Engineer: A lysine sits on a helix of our target, the ribonuclease VapC from Pseudomonadota, with several leucines nearby. We start with an 82-residue minibinder against that site.

Target: MIAVDTNILVRCLTLDDPAHVPAAKALLAHGDGVFVAKTVLLELEWVLRAAYKLSQPTIQSALEKLLGLPNLSVENPNHVAQALDGYSRGLDFADALHLAASPADEGLFSFDARFVSVAAAAGHLVRLAGSVPAAPGA

Starting binder: SPPTRAERIVAELRELLARLRARGASPEAVAAVERLIRLLEEKGDDASFIEIVRASDAARNPPPGLTEEEKEELDRIAFYIP

Here is the predicted structure of the unmutated complex.
Amino acid sequence: MIAVDTNILVRCLTLDDPAHVPAAKALLAHGDGVFVAKTVLLELEWVLRAAYKLSQPTIQSALEKLLGLPNLSVENPNHVAQALDGYSRGLDFADALHLAASPADEGLFSFDARFVSVAAAAGHLVRLAGSVPAAPGA
Amino acid sequence: SPPTRAERIVAELRELLARLRARGASPEAVAAVERLIRLLEEKGDDASFIEIVRASDAARNPPPGLTEEEKEELDRIAFYIP
Repeated sequence: MIAVDTNILVRCLTLDDPAHVPAAKALLAHGDGVFVAKTVLLELEWVLRAAYKLSQPTIQSALEKLLGLPNLSVENPNHVAQALDGYSRGLDFADALHLAASPADEGLFSFDARFVSVAAAAGHLVRLAGSVPAAPGA
Repeated sequence: SPPTRAERIVAELRELLARLRARGASPEAVAAVERLIRLLEEKGDDASFIEIVRASDAARNPPPGLTEEEKEELDRIAFYIP
């Protein structure tokens, strides 16, 4: 099993560097399997959004189709599946992946009230940080 | 000589298109599949994964009247033909 970095995936998805495309496609087609780390998927979403200006639904679909390839394995596939579900429900992909990787017992803390609200609507606990009330009557 | 991967995909998409027309699928569904066929006819194996995703999603994301089975078939044809 080989592993590939973000740039290998970007070349396969976009074909925008003809000199590197044949090598990248050959690696992605590796017969003994291709491993993709969660940090690579995180970077890939960012690159497609920030550099290629793709919309969230297009990125969602591209990630799902990519991960459906039979020779491709992803780190912690249950975390990635939950993150893609959260992404489809309006979470930033980074937030969805952080949430999926977090212990469930005390929850994930964030200053981002939108993240708290969207996560709750998706059935996940995220706690709002930075609201420490003054001690009553002390 | 054997057909290219893009030619095999186009042949399968034309069979799907014929079935969509025969059942009276919406003009939007028919046009979306026709646009995907045109992309592959024009670019062949040079059509990028992202270009195919965009064209395929146009057939799925507006509610153009594809059944769930037809959406699964479209994905199999567009992404998973060897």

How do they meet?

Analyst: Every structure here is computed, and each verdict on binding reflects a prediction model's rating of the interface, with nothing measured. The lysine is target Lys65. Binder Phe49, Asp75, Phe79 and Tyr80 surround it, with Asp75 forming a salt bridge, and binder Arg60 puts a like charge nearby. The binder's third helix begins against target Leu13.

Engineer: The first step is Pro3Leu, in a binder loop with no lasting target contact. What happens?

Analyst: The design is more likely to bind, by the model, so the change stays. Leucine makes no lasting contact either, which leaves the gain unexplained.

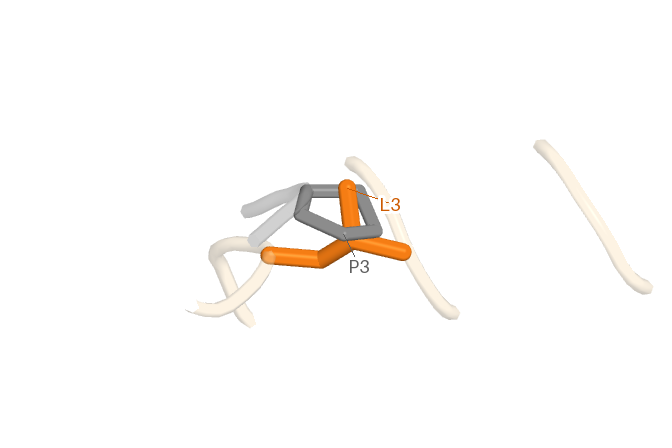
Pro3Leu, with no target residue near enough to draw; close-ups show old side chains in gray, new ones in orange and target residues in blue. The close-ups each come from a single predicted structure, whose polar contacts are dashed; the discussion ignores those that don't recur across predictions.

Engineer: What about Asp45Glu? This loop aspartate only grazes target Leu15 and Lys25.

Analyst: The model makes binding far less likely than for the best design so far, and we keep aspartate. The variant cannot be placed on the target with confidence, so there are no contacts to explain why one extra methylene costs so much.

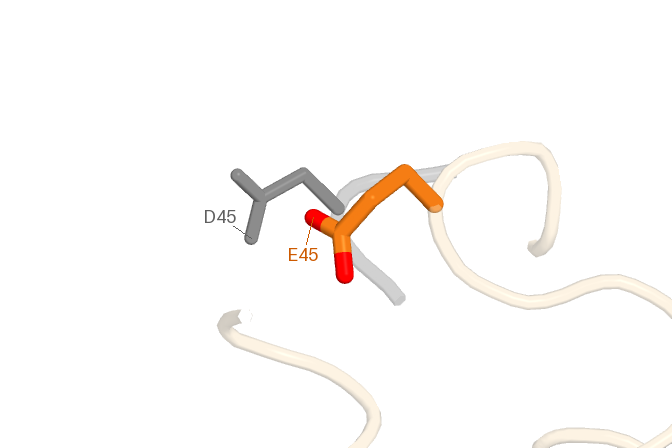
Asp45Glu, with no target residue close enough to show.

Engineer: Next come Glu15Arg, Ala25Val, Asp46Gly and Glu69Asp together. Of these binder residues, only Asp46 reaches the target, brushing Leu15.

Analyst: Together they make binding more likely, by the model, and all four carry forward. Gly46 still brushes target Leu15, and the others stay clear. The set makes the binder less negative and may loosen a loop, but no single change can take the credit.

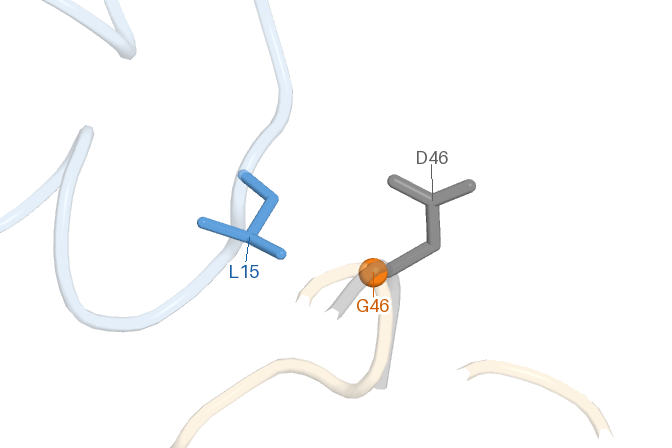
Asp46Gly beside target Leu15.

Engineer: And Phe49Tyr? The ring lies against target Leu13, Ala62, Lys65 and Leu66, and its backbone hydrogen-bonds to that of Leu13.

Analyst: This variant is much less likely to bind, by the model, so phenylalanine stays. Tyrosine keeps most contacts and adds hydrogen bonds to the backbone of target Lys65 and Leu66, but loses the packing against Leu66. Burying a hydroxyl in this largely nonpolar pocket probably costs more than those bonds repay.

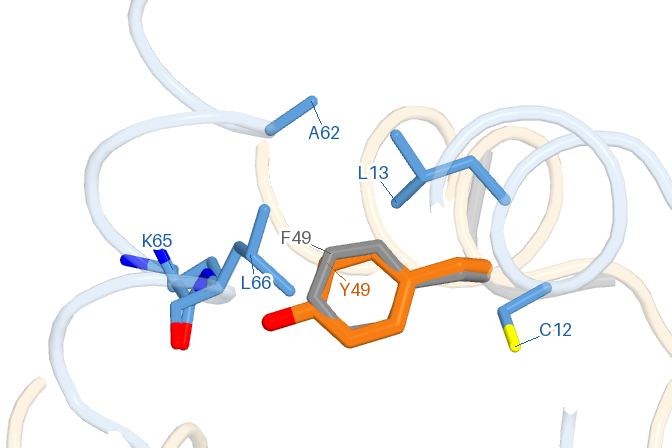
Phe49Tyr among target Cys12, Leu13, Ala62, Lys65 and Leu66.

Engineer: Next door, Ile50 touches target Leu13 and Leu54 and also bonds backbone to backbone with Leu13. How does Ile50Met fare?

Analyst: The predicted chance of binding falls sharply, and the change is dropped. Methionine keeps both interactions with target Leu13 but trades Leu54 for Ala62. A flexible, unbranched chain may fill the space between the leucines less snugly.

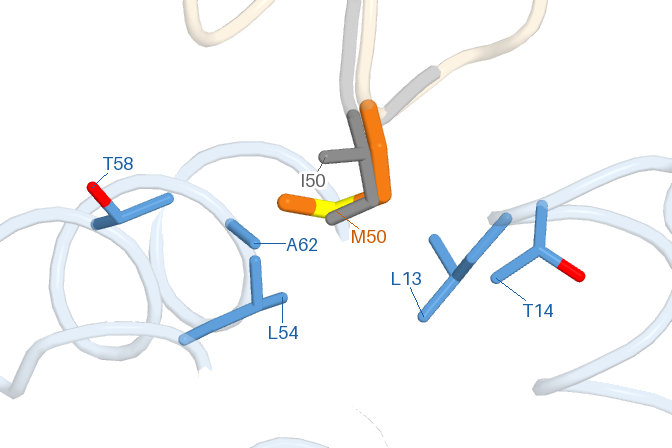
Ile50Met with target Leu13, Thr14, Leu54, Thr58 and Ala62.

Engineer: In the binder's fourth helix, Phe79 rests against target Lys65. What does Phe79Tyr do?

Analyst: By the model, it leaves the design far less likely to bind, so we retain Phe79. No reliable bound arrangement emerges. Phenylalanine suits the hydrocarbon stretch of a lysine, and a hydroxyl might disturb that fit, but no contacts confirm this.

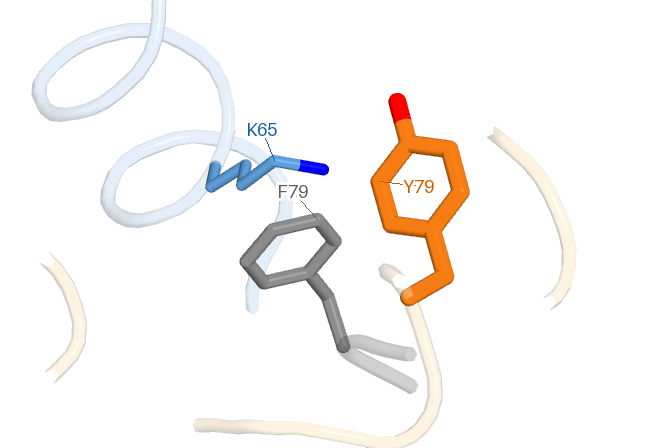
Phe79Tyr next to target Lys65.

Engineer: Glu34Arg reverses a charge in the binder's second helix, where the glutamate is clear of the target. Does that register?

Analyst: Binding is about as likely as before, by the model, and Glu34 remains. Arginine is also out of contact, which may be why either charge serves.

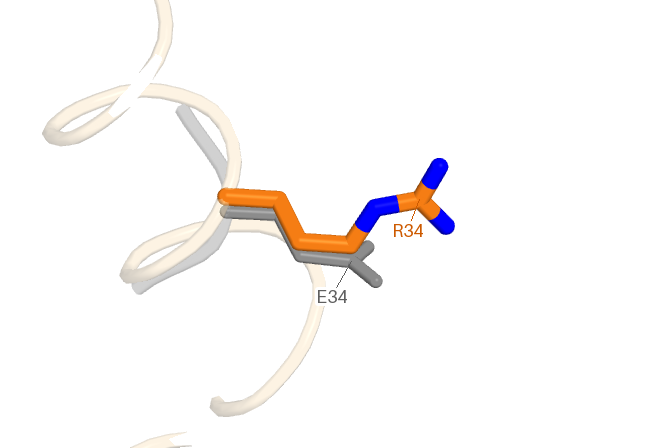
Glu34Arg, with no target residue within drawing range.

Engineer: Now Ile50Val, back at the isoleucine that meets target Leu13 and Leu54?

Analyst: The model finds it less likely to bind, though the drop is smaller than with methionine. Isoleucine stays. Valine preserves the backbone bond and touches both leucines, but with one carbon fewer it probably covers them less fully. Both substitutions suggest that branching and size matter here.

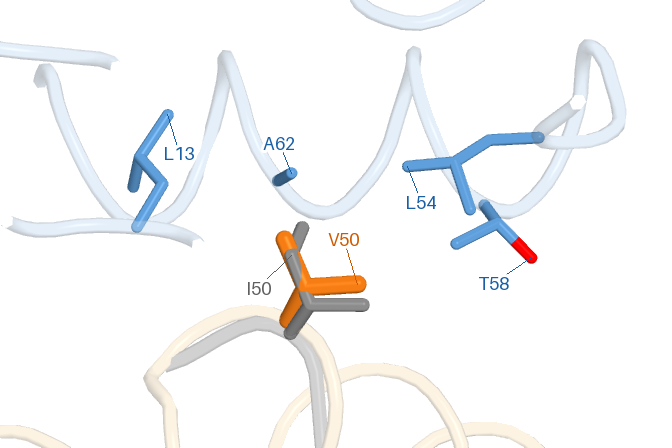
Ile50Val with target Leu13, Leu54, Thr58 and Ala62.

Engineer: Binder Tyr80 lies against target Lys65, Gly68 and Leu69 and hydrogen-bonds to the Lys65 backbone. What comes of Tyr80Phe?

Analyst: Binding becomes far less likely in the model, so tyrosine is kept. Phenylalanine still meets target Gly68 and Leu69 but loses both the bond and the packing with Lys65. The hydroxyl apparently anchors this ring, whereas adding one at binder position 49 or 79 is penalized.

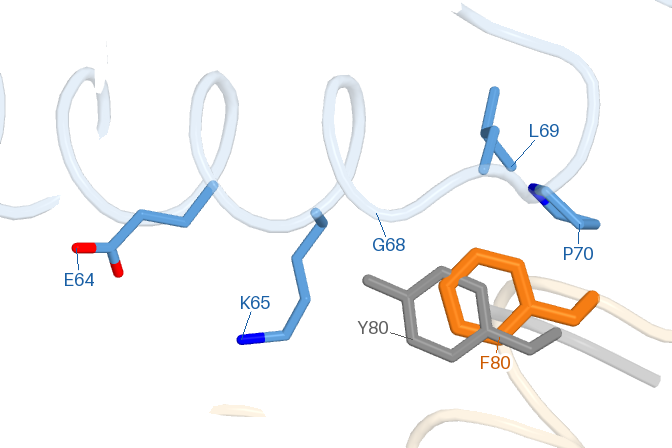
Tyr80Phe near target Glu64, Lys65, Gly68, Leu69 and Pro70.

Engineer: How about Pro62Ala, at a binder loop proline that stays off the target?

Analyst: That design is more likely to bind, by the model, and becomes the best design so far. Alanine stays off the target too, so contacts offer no explanation. Removing proline's backbone restriction might let the neighboring helices settle differently.

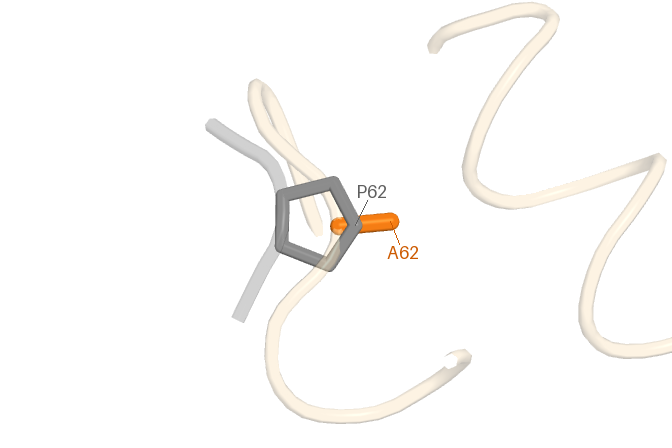
Pro62Ala, with no target residue close enough to appear.

Engineer: Binder Arg54, in the third helix, makes only glancing contact with target Leu54 and Thr58. What follows from Arg54Ile?

Analyst: The modelled likelihood of binding rises, and we carry the change forward. Isoleucine sits against target Thr58. A compact nonpolar side chain probably suits threonine's methyl group better than a long charged one, extending the patch formed by binder Ile50 and Val53.

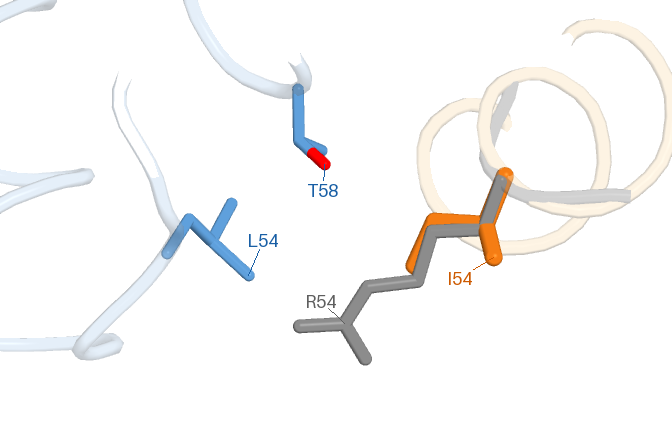
Arg54Ile beside target Leu54 and Thr58.

Engineer: And Arg14Lys, in the binder's first helix, where the arginine has no regular target partner?

Analyst: The model sees essentially no difference, so Arg14 stays. Lysine keeps the charge and likewise finds no partner, presumably leaving the interface alone.

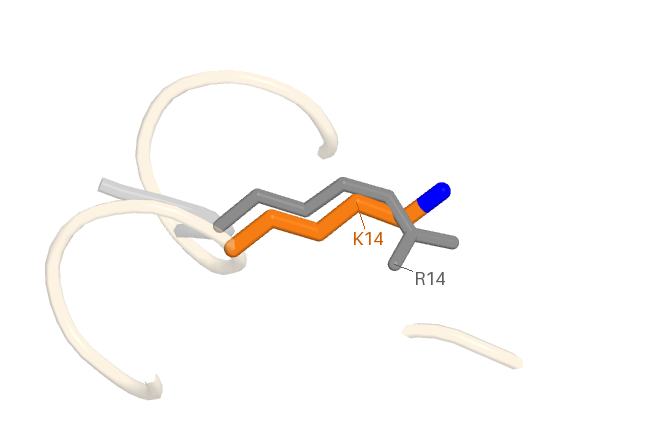
Arg14Lys, with no target residue nearby to draw.

Engineer: Asp45Glu comes up again. In the best design so far, the backbone of Asp45 hydrogen-bonds to target Lys25. What is the verdict?

Analyst: This time the variant is about equally likely to bind, by the model, and aspartate remains. Glutamate keeps that backbone bond, which needs no particular side chain. The earlier large loss therefore seems to depend on the surrounding sequence. Neighboring Asp46Gly could matter, but other residues have changed too.

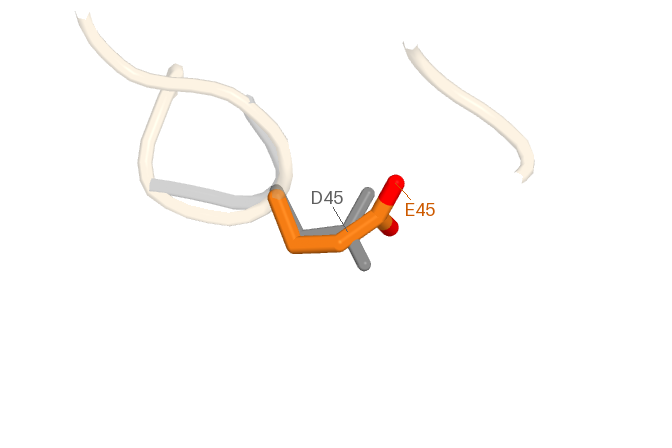
Asp45Glu in the updated binder, with no target residue drawn.

Engineer: What about Asp75Phe? Binder Asp75 lies against target Lys65, though the starting salt bridge is no longer evident.

Analyst: It is far less likely to bind, by the model, and we keep aspartate. Phenylalanine still touches the lysine, so the contacts alone do not account for the loss. The ring may crowd the site, or the negative charge may help offset target Lys65 and binder Arg60.

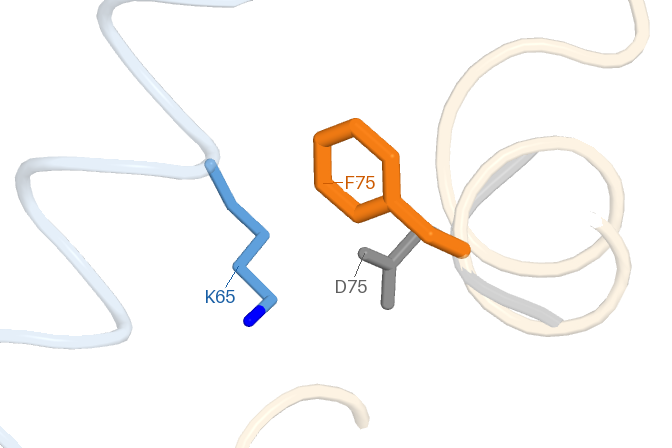
Asp75Phe against target Lys65.

Engineer: Ala11Arg alters a first-helix binder residue that does not engage the target. Any effect?

Analyst: The predicted chance of binding hardly moves, and Ala11 stays. Arginine forms no lasting target contact either, so its bulk and charge probably have little to act on.

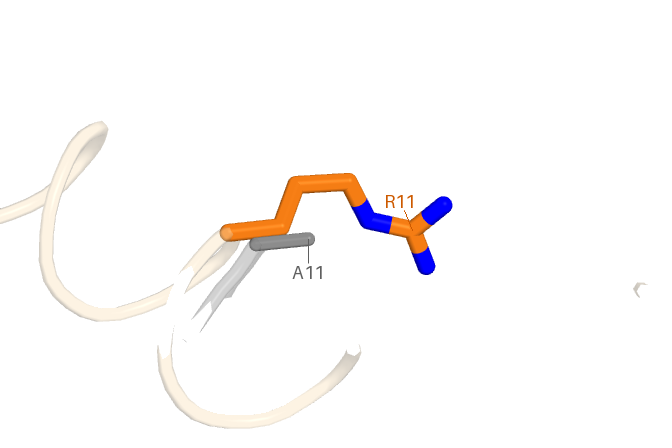
Ala11Arg, with no target residue in range.

Engineer: And Val30Ile, in the binder's second helix, where the valine is also off the interface?

Analyst: By the model, it is about as likely to bind as the best design so far, so valine is retained. Isoleucine also stays off the target, and the binder seems to accommodate the extra carbon.

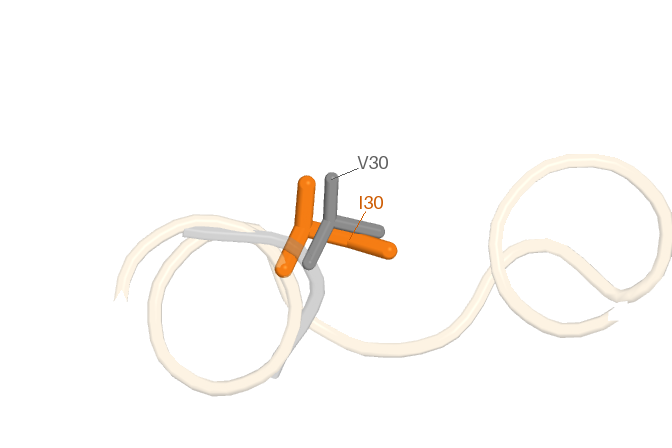
Val30Ile, with no target residue near enough to display.

Engineer: Which design comes out best overall?

Analyst: The one carrying Pro3Leu, Glu15Arg, Ala25Val, Asp46Gly, Arg54Ile, Pro62Ala and Glu69Asp. By the model, it is far more likely to bind than the start, and its interface is predicted with confidence.

Final binder: SPLTRAERIVAELRRLLARLRARGVSPEAVAAVERLIRLLEEKGDGASFIEIVIASDAARNAPPGLTEDEKEELDRIAFYIP

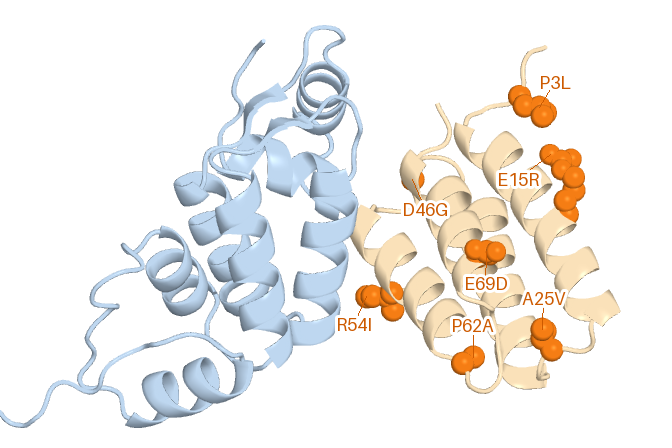
The whole final complex, with the target pale blue, the binder pale orange and side chains that differ from the start as orange spheres.

Engineer: So what does this target want from a binder?

Analyst: The predictions favor closely fitted nonpolar side chains on the binder's third helix: Phe49 in the pocket by target Leu13 and Leu66, Ile50 against target Leu13 and Leu54, and Ile54 on target Thr58. Backbone bonds from Phe49 and Ile50 to target Leu13 accompany that packing. Binder Ser48, Val53 and Asp57 also make contact, but their side chains are untested.

Around target Lys65, the predictions favor a small acidic residue at binder position 75, phenylalanine at 79, and tyrosine at 80 to bond with the target backbone. They disfavor hydroxyls on rings 49 and 79, a shorter or unbranched chain at 50, a bulky ring at 75, and losing the hydroxyl of Tyr80.